# Side-chain substitutions in a minibinder for a CPCC domain protein

The starting design is a 63-residue minibinder with three helices, and it has no well-defined predicted position on its target, a cysteine-rich CPCC domain-containing protein. The structures and outcomes here are all computed, and none has been measured.

Target sequence: MRDQRNQDQDVGTPEHRQATLPAEITDAAAGAEAVVFVCATCSVPLTGPLTRLPEVPEAPYYAWWDADEPGPSPATVPSGCYAVETEPYGGPLVVAQAPGPVMPRHGGHWNVEGKPLVSQGPRGNIVINPDDARGLELQHASPACCGATPDGGMNQLCACGTLVATLCSDCCLPYELHLSAEHVRAVRP

Starting binder: PFEHLSLRQLNYSLERLVKELKKSMTPEEKEKAEKIADEVTAKGKKEDLIAALEKFRDEYKRR

Each mutant is built on the working design, the best so far, and compared with it. Substitutions are always in the binder.

## R8I+N11F

Q: Does R8I+N11F improve predicted binding?

A: Yes, greatly, and the pair becomes part of the working design. With Arg8 and Asn11 in its first helix, the binder had no clear placement. Now Ile8 rests against the target's His109, Pro150 and Asp151, and Phe11 against its His109 and Trp110. Nonpolar side chains probably suit this ring-rich patch better than polar ones, though the credit cannot be divided between them.

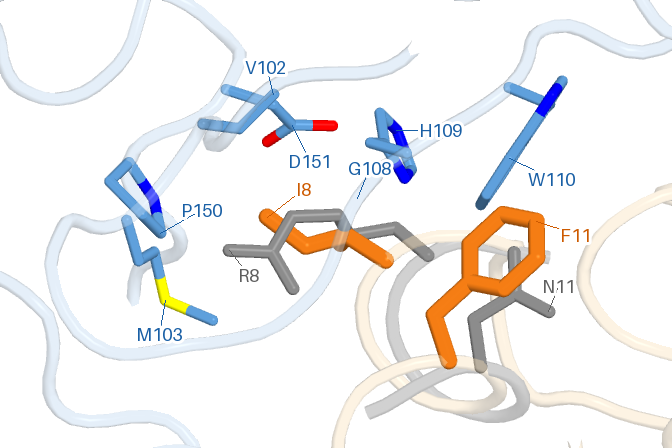
R8I+N11F near target His109, Trp110, Pro150 and Asp151, with old side chains in gray, new ones in orange and target residues in blue. These views use one predicted model apiece and draw its polar contacts as dashes; the text goes by what most predictions agree on, which may be fewer bonds.

## R57S

Q: Which is predicted to bind more tightly, R57S or the working design?

A: The working design, by a wide margin. Arg57, in the third helix, lies against the target's Trp65, which serine hardly reaches. The binder's Gln9 also loses touch with target Leu173. A long side chain seems necessary to cover the tryptophan ring.

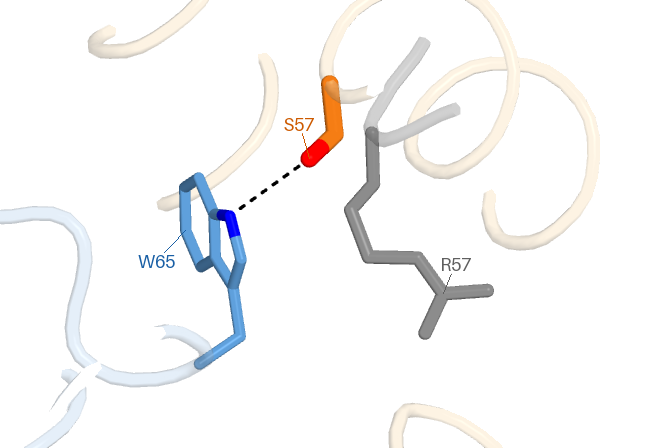
R57S beside target Trp65.

## L5K

Q: What would you expect from L5K?

A: Expect stronger binding, probably, so Lys5 is carried forward. In the loop before the first helix, lysine touches the same target residues as leucine, Trp64 and Cys172. Elsewhere, the binder's Arg16 trades target Ala59 for Tyr62 and Ser73, and its Gln9 leaves target Leu173. These contacts do not obviously explain the gain, though a positive charge may suit a site with several acidic residues.

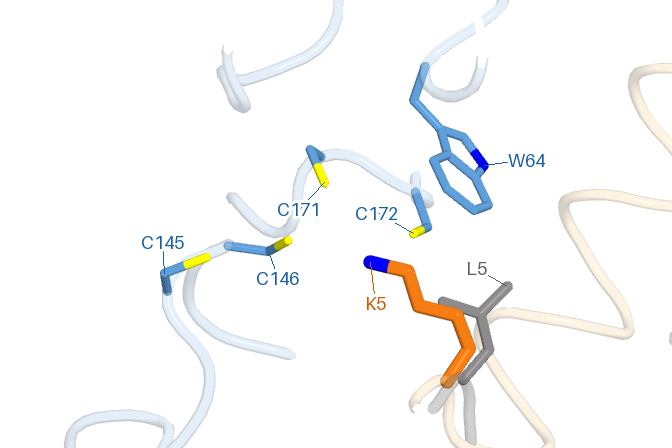
L5K with target Trp64, Cys145, Cys146, Cys171 and Cys172.

## K61Y

Q: Is K61Y likely to gain or lose affinity?

A: It is likely to lose affinity, so Lys61 stays. This third-helix lysine forms a salt bridge with the target's Asp66, whereas the uncharged tyrosine leans on target Ala63. The binder's Arg62 takes over the bridge, but apparently does not make up for the change.

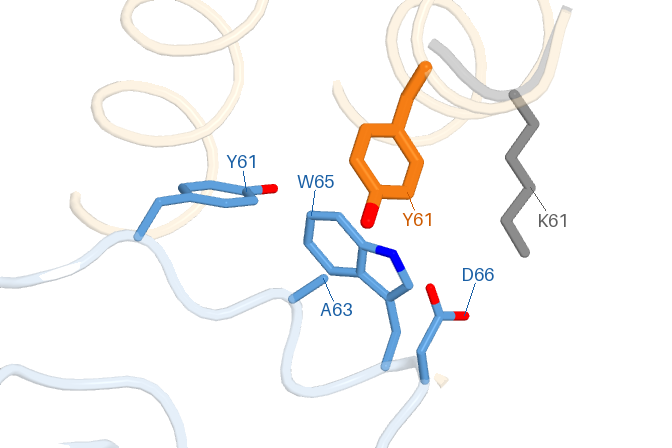
K61Y with target Tyr61, Ala63, Trp65 and Asp66.

## E15S+R57I

Q: Is E15S+R57I modelled as a tighter or a looser binder than the working design?

A: Far looser, with no reliable placement left. Glu15, in the first helix, had rested on the target's His106 and hydrogen bonded to both that residue and the backbone of target Gly107. Arg57 had covered target Trp65. Both replacements are shorter and uncharged, and either could be responsible.

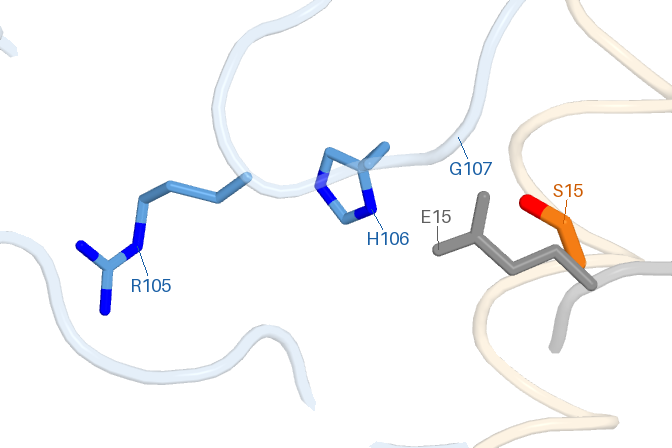
E15S laid onto the earlier design's pose, near target Arg105, His106 and Gly107.

## E15P+A42R

Q: Does E15P+A42R improve predicted binding?

A: No, it makes it much worse, and the model can no longer place the binder with confidence. Proline lacks the hydrogen-bonding carboxylate of Glu15 and tends to disrupt helices. Ala42, in the second helix, only grazed the target's Trp110 and Gly114, and arginine may be too bulky there. The two effects cannot be separated.

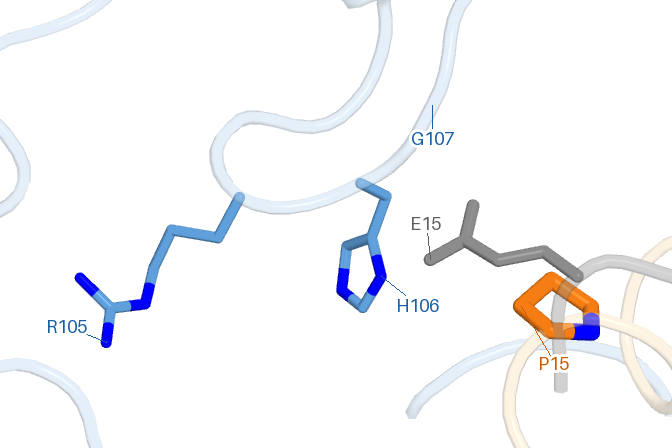
E15P superimposed on the earlier design's pose, beside target Arg105, His106 and Gly107.

## E15L

Q: Which has the higher predicted affinity, E15L or the working design?

A: The working design, by far. Changing Glu15 alone is enough to leave the binder without a settled position. Leucine favors helices and has reasonable bulk, but cannot hydrogen bond through its side chain to the target's His106 or Gly107. All three replacements of Glu15 remove the carboxylate, which suggests that this polar group is what the loop needs.

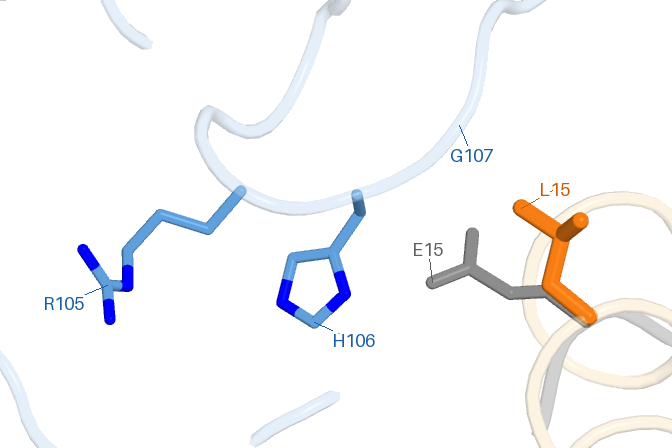
E15L overlaid on the earlier design's pose, with target Arg105, His106 and Gly107.

## I8M

Q: What would you expect if I8M were applied?

A: Expect tighter binding, and Met8 joins the working design. Methionine keeps isoleucine's contacts with the target's His109, Pro150 and Asp151 and also reaches its Leu173. A longer, unbranched nonpolar chain plausibly fills this space better. The binder's Arg16 shifts too, leaving target Tyr62 and Ser73 for a salt bridge with Glu58 and a hydrogen bond to the Ala59 backbone.

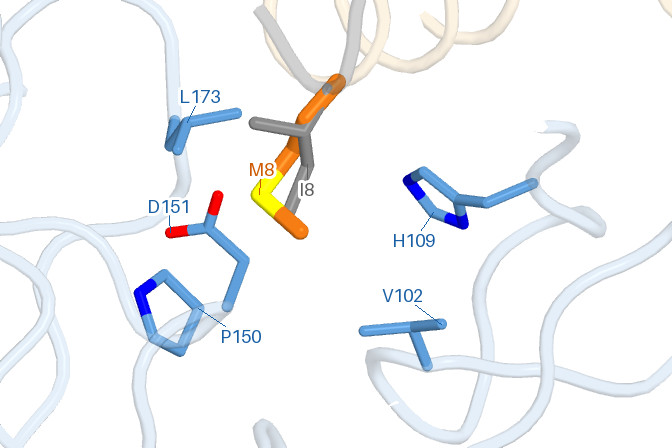
I8M among target Val102, His109, Pro150, Asp151 and Leu173.

## Q9F

Q: Is Q9F likely to gain or lose affinity?

A: It is likely to lose a great deal, and Gln9 is kept. This first-helix glutamine hydrogen bonds to the target's Asp170 and sits against its Cys172. Phenylalanine touches both and adds target Thr149 and Leu173, but gives up the hydrogen bond. Covering a carboxylate without offering it a polar partner probably costs more than the extra contact returns.

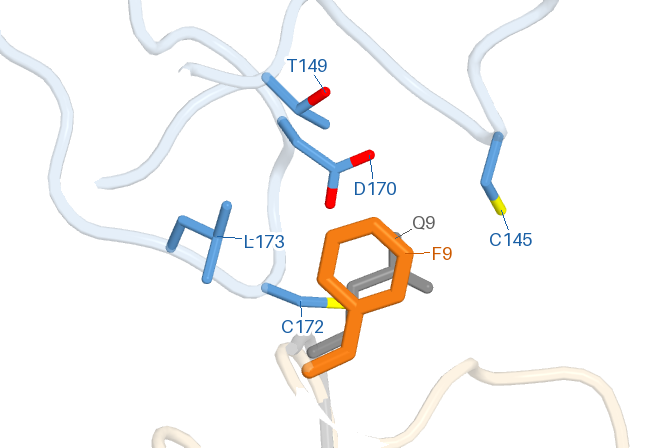
Q9F with target Cys145, Thr149, Asp170, Cys172 and Leu173.

## S13N+T41S

Q: Is S13N+T41S predicted to be a tighter or a looser binder?

A: Looser, so neither substitution is kept. In the first helix, Asn13 retains serine's packing and hydrogen bond with the target's Trp64 and adds a bond to the backbone of target Cys172. In the second, Ser41 touches target Trp110 as threonine did. The contacts do not account for the loss, which could reflect extra bulk at 13 or the missing methyl group at 41.

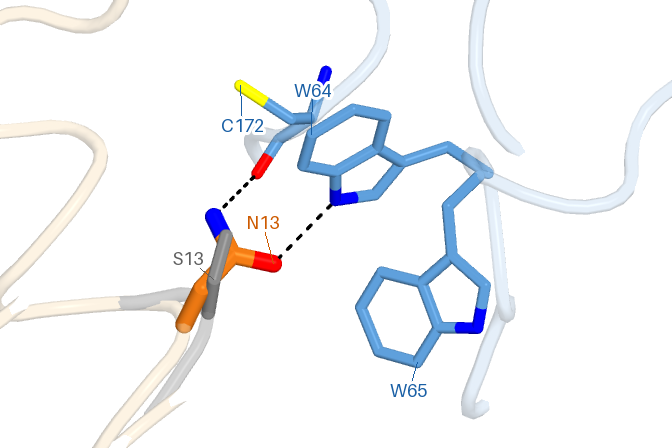
S13N next to target Trp64, Trp65 and Cys172.

## R16G

Q: Does R16G improve predicted binding?

A: No, it is roughly neutral, and the working design keeps Arg16. Glycine gives up the salt bridge to the target's Glu58 and the hydrogen bond to its Ala59 backbone, and only brushes its Tyr61. This first-helix arginine has already switched partners between mutants, so its contacts may be too loose to contribute much.

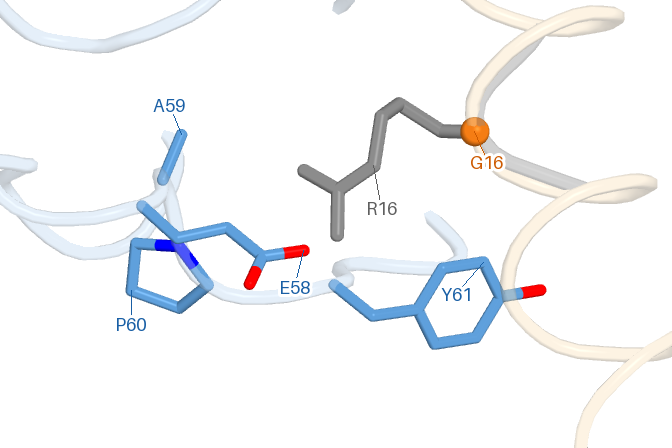
R16G facing target Glu58, Ala59, Pro60 and Tyr61.

## K5L

Q: Which is expected to bind more tightly, K5L or the working design?

A: The working design, and the gap is large. Restoring leucine again leaves the loop's contacts with target Trp64 and Cys172 in place. The binder's Arg16 loses its bridge to target Glu58, but R16G suggests that matters little. Lysine is now favored with either Ile8 or Met8, perhaps for its charge, although the contacts give no clear reason.

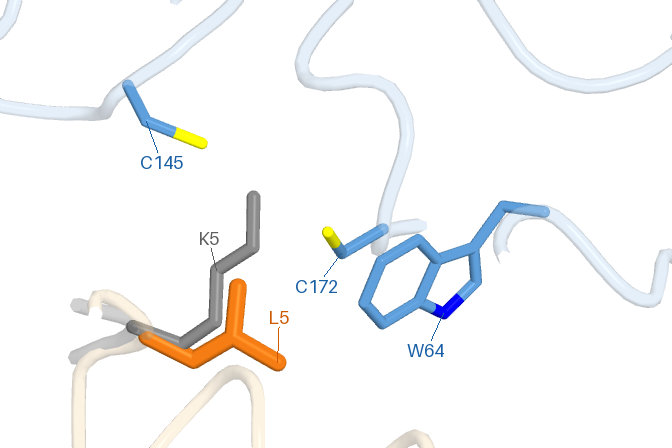
K5L beside target Trp64, Cys145 and Cys172.

## F2Y+L7I

Q: What would you expect from F2Y+L7I?

A: Expect much weaker binding, so both are left behind. In the opening loop, Tyr2 lies on the target's Trp64 and Trp65 just as phenylalanine did. In the first helix, Ile7 loses leucine's steady contact with target Val112. The binder's Met8 also slips off target Pro150 and Leu173, and its Phe11 off target His109. Isoleucine's branching near the backbone may unsettle this end of the helix, but the new hydroxyl at position 2 could also be responsible.

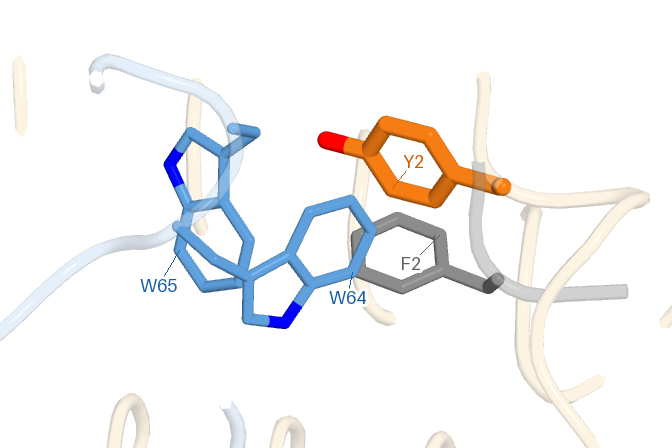
F2Y against target Trp64 and Trp65.

## L17Y

Q: Is L17Y likely to gain or lose affinity?

A: It is likely to lose heavily, and Leu17 remains. Both side chains reach from the first helix to the target's Trp65, so the contacts alone do not explain the drop. The binder's Phe2 and Arg57 share that tryptophan, and there may be no room for a larger, rigid ring with a polar tip.

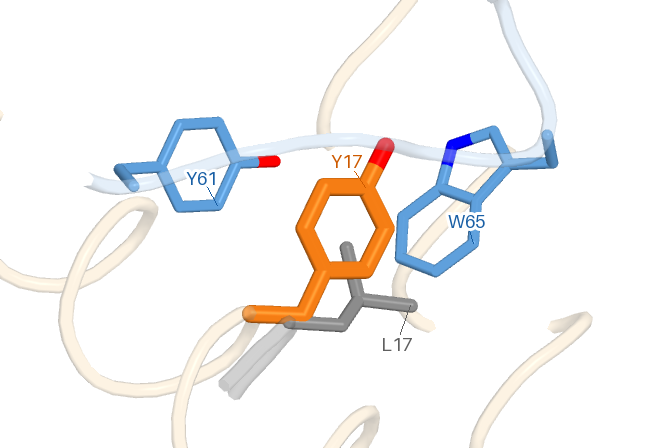
L17Y with target Tyr61 and Trp65.

## Q9H+S13F

Q: Is Q9H+S13F a tighter or a looser binder in the model?

A: Much looser, with no dependable position on the target. Gln9 had hydrogen bonded to target Asp170, and Ser13 to target Trp64. Histidine may not match glutamine's reach, while phenylalanine puts a large nonpolar ring where a small hydroxyl sat. Either substitution could explain the result.

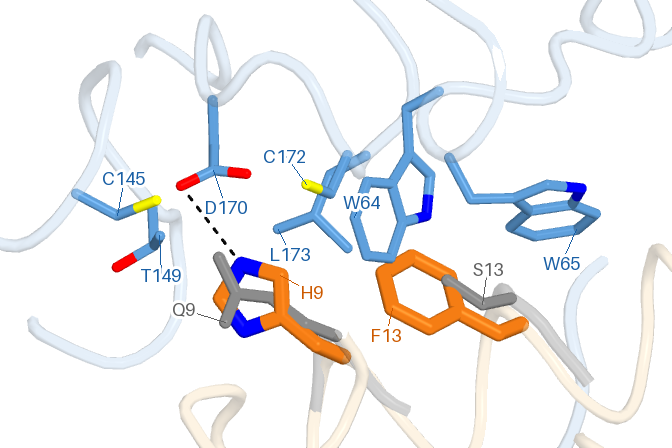
Q9H+S13F with target Trp64, Trp65, Asp170, Cys172 and Leu173.

## S13D

Q: Does S13D improve predicted binding?

A: No, it makes it far worse, so Ser13 stays. Aspartate still touches and hydrogen bonds to the target's Trp64, leaving no obvious missing contact. Burying a negative charge beside that ring may be costly. Every replacement tried here is also larger than serine, which is consistent with a tight space.

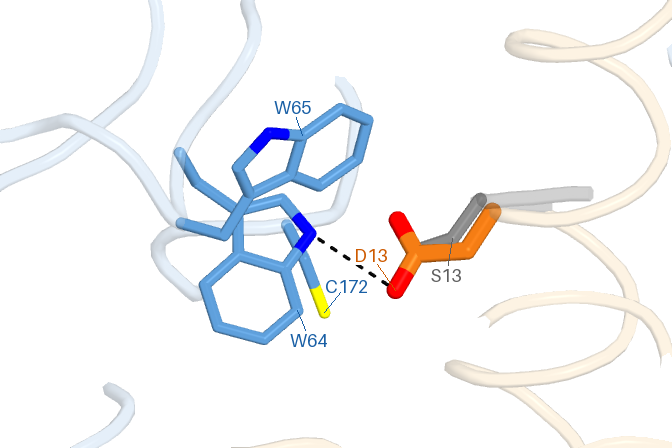
S13D near target Trp64, Trp65 and Cys172.

## E20K+T41A

Q: Which is predicted to bind more tightly, E20K+T41A or the working design?

A: The working design does. Lys20, in the first helix, still rests on the target's Tyr61, and Ala41 still meets its Trp110. The binder's Arg16 swings from target Glu58 and Ala59 to Ser73. The reversed charge at 20 or the smaller side chain at 41 might be the cause, but neither is isolated.

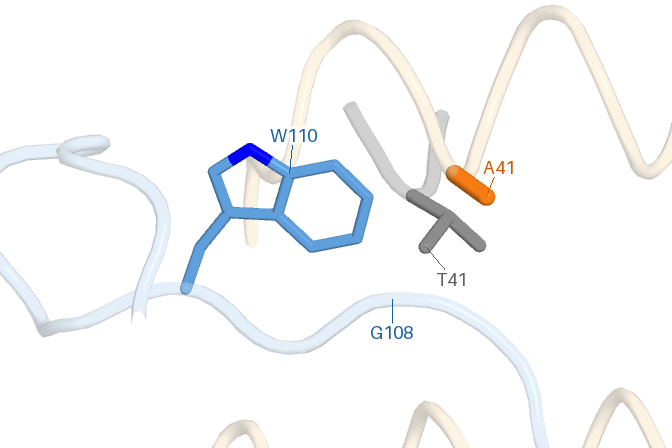
T41A beside target Gly108 and Trp110.

## K19F

Q: What would you expect if K19F were applied?

A: Expect weaker binding, most likely, so Lys19 is retained. This first-helix lysine forms a salt bridge with the target's Glu58, which phenylalanine can only lie against. Farther along the helix, the binder's Leu7, Met8 and Phe11 lose touch with target Val112, Leu173 and His109, respectively. The charge pair may help hold the whole helix in position.

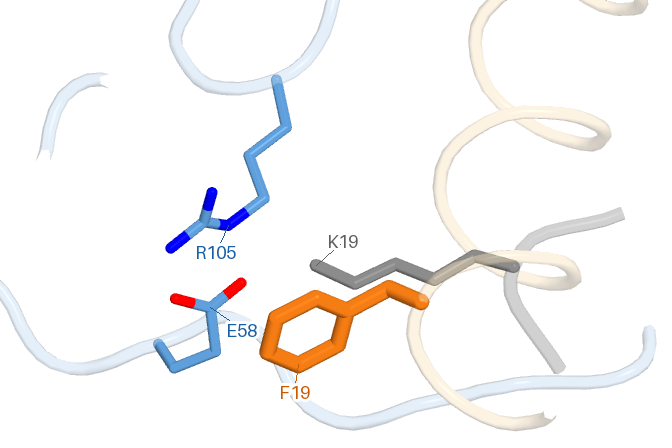
K19F with target Glu58 and Arg105.

## The final design

The best design overall carries L5K+R8M+N11F relative to the start. It is predicted to bind far better, and its modelled interface is well defined.

Final binder: PFEHKSLMQLFYSLERLVKELKKSMTPEEKEKAEKIADEVTAKGKKEDLIAALEKFRDEYKRR

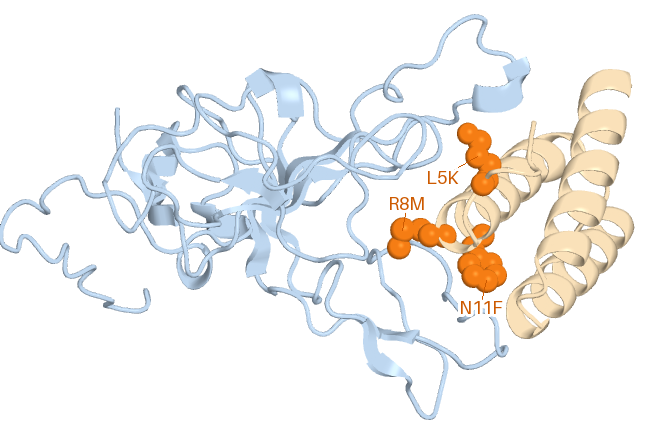
The final complex, with the target in pale blue, the binder in pale orange and side chains that differ from the start as orange spheres.

## What this target wants from a binder

The predictions favor a first helix that carries most of the interface, with nonpolar side chains at 8 and 11. Met8 spans the target's His109, Pro150, Asp151 and Leu173, while Phe11 meets its His109 and Trp110. The binder's Leu7 and Tyr12 add packing, and its Thr41 and Ala42 also touch target Trp110, though none of these four is tested alone.

Around the target's Trp64 and Trp65, the favored binder residues are a lysine at 5, a small neutral serine at 13, a leucine at 17 and a long arginine at 57, with Phe2 alongside.

The model also favors particular polar pairings: binder Glu15 with target His106 and Gly107, binder Gln9 with target Asp170, and binder Lys19 and Lys61 with target Glu58 and Asp66. Arg16 appears dispensable despite its salt bridge.

The predictions argue against replacing those paired polar residues with nonpolar or aromatic ones, putting an acid at 13, enlarging 17, shortening 57 or returning 5 to leucine. Extra contact does not reliably help when it costs a hydrogen bond or a charge pair.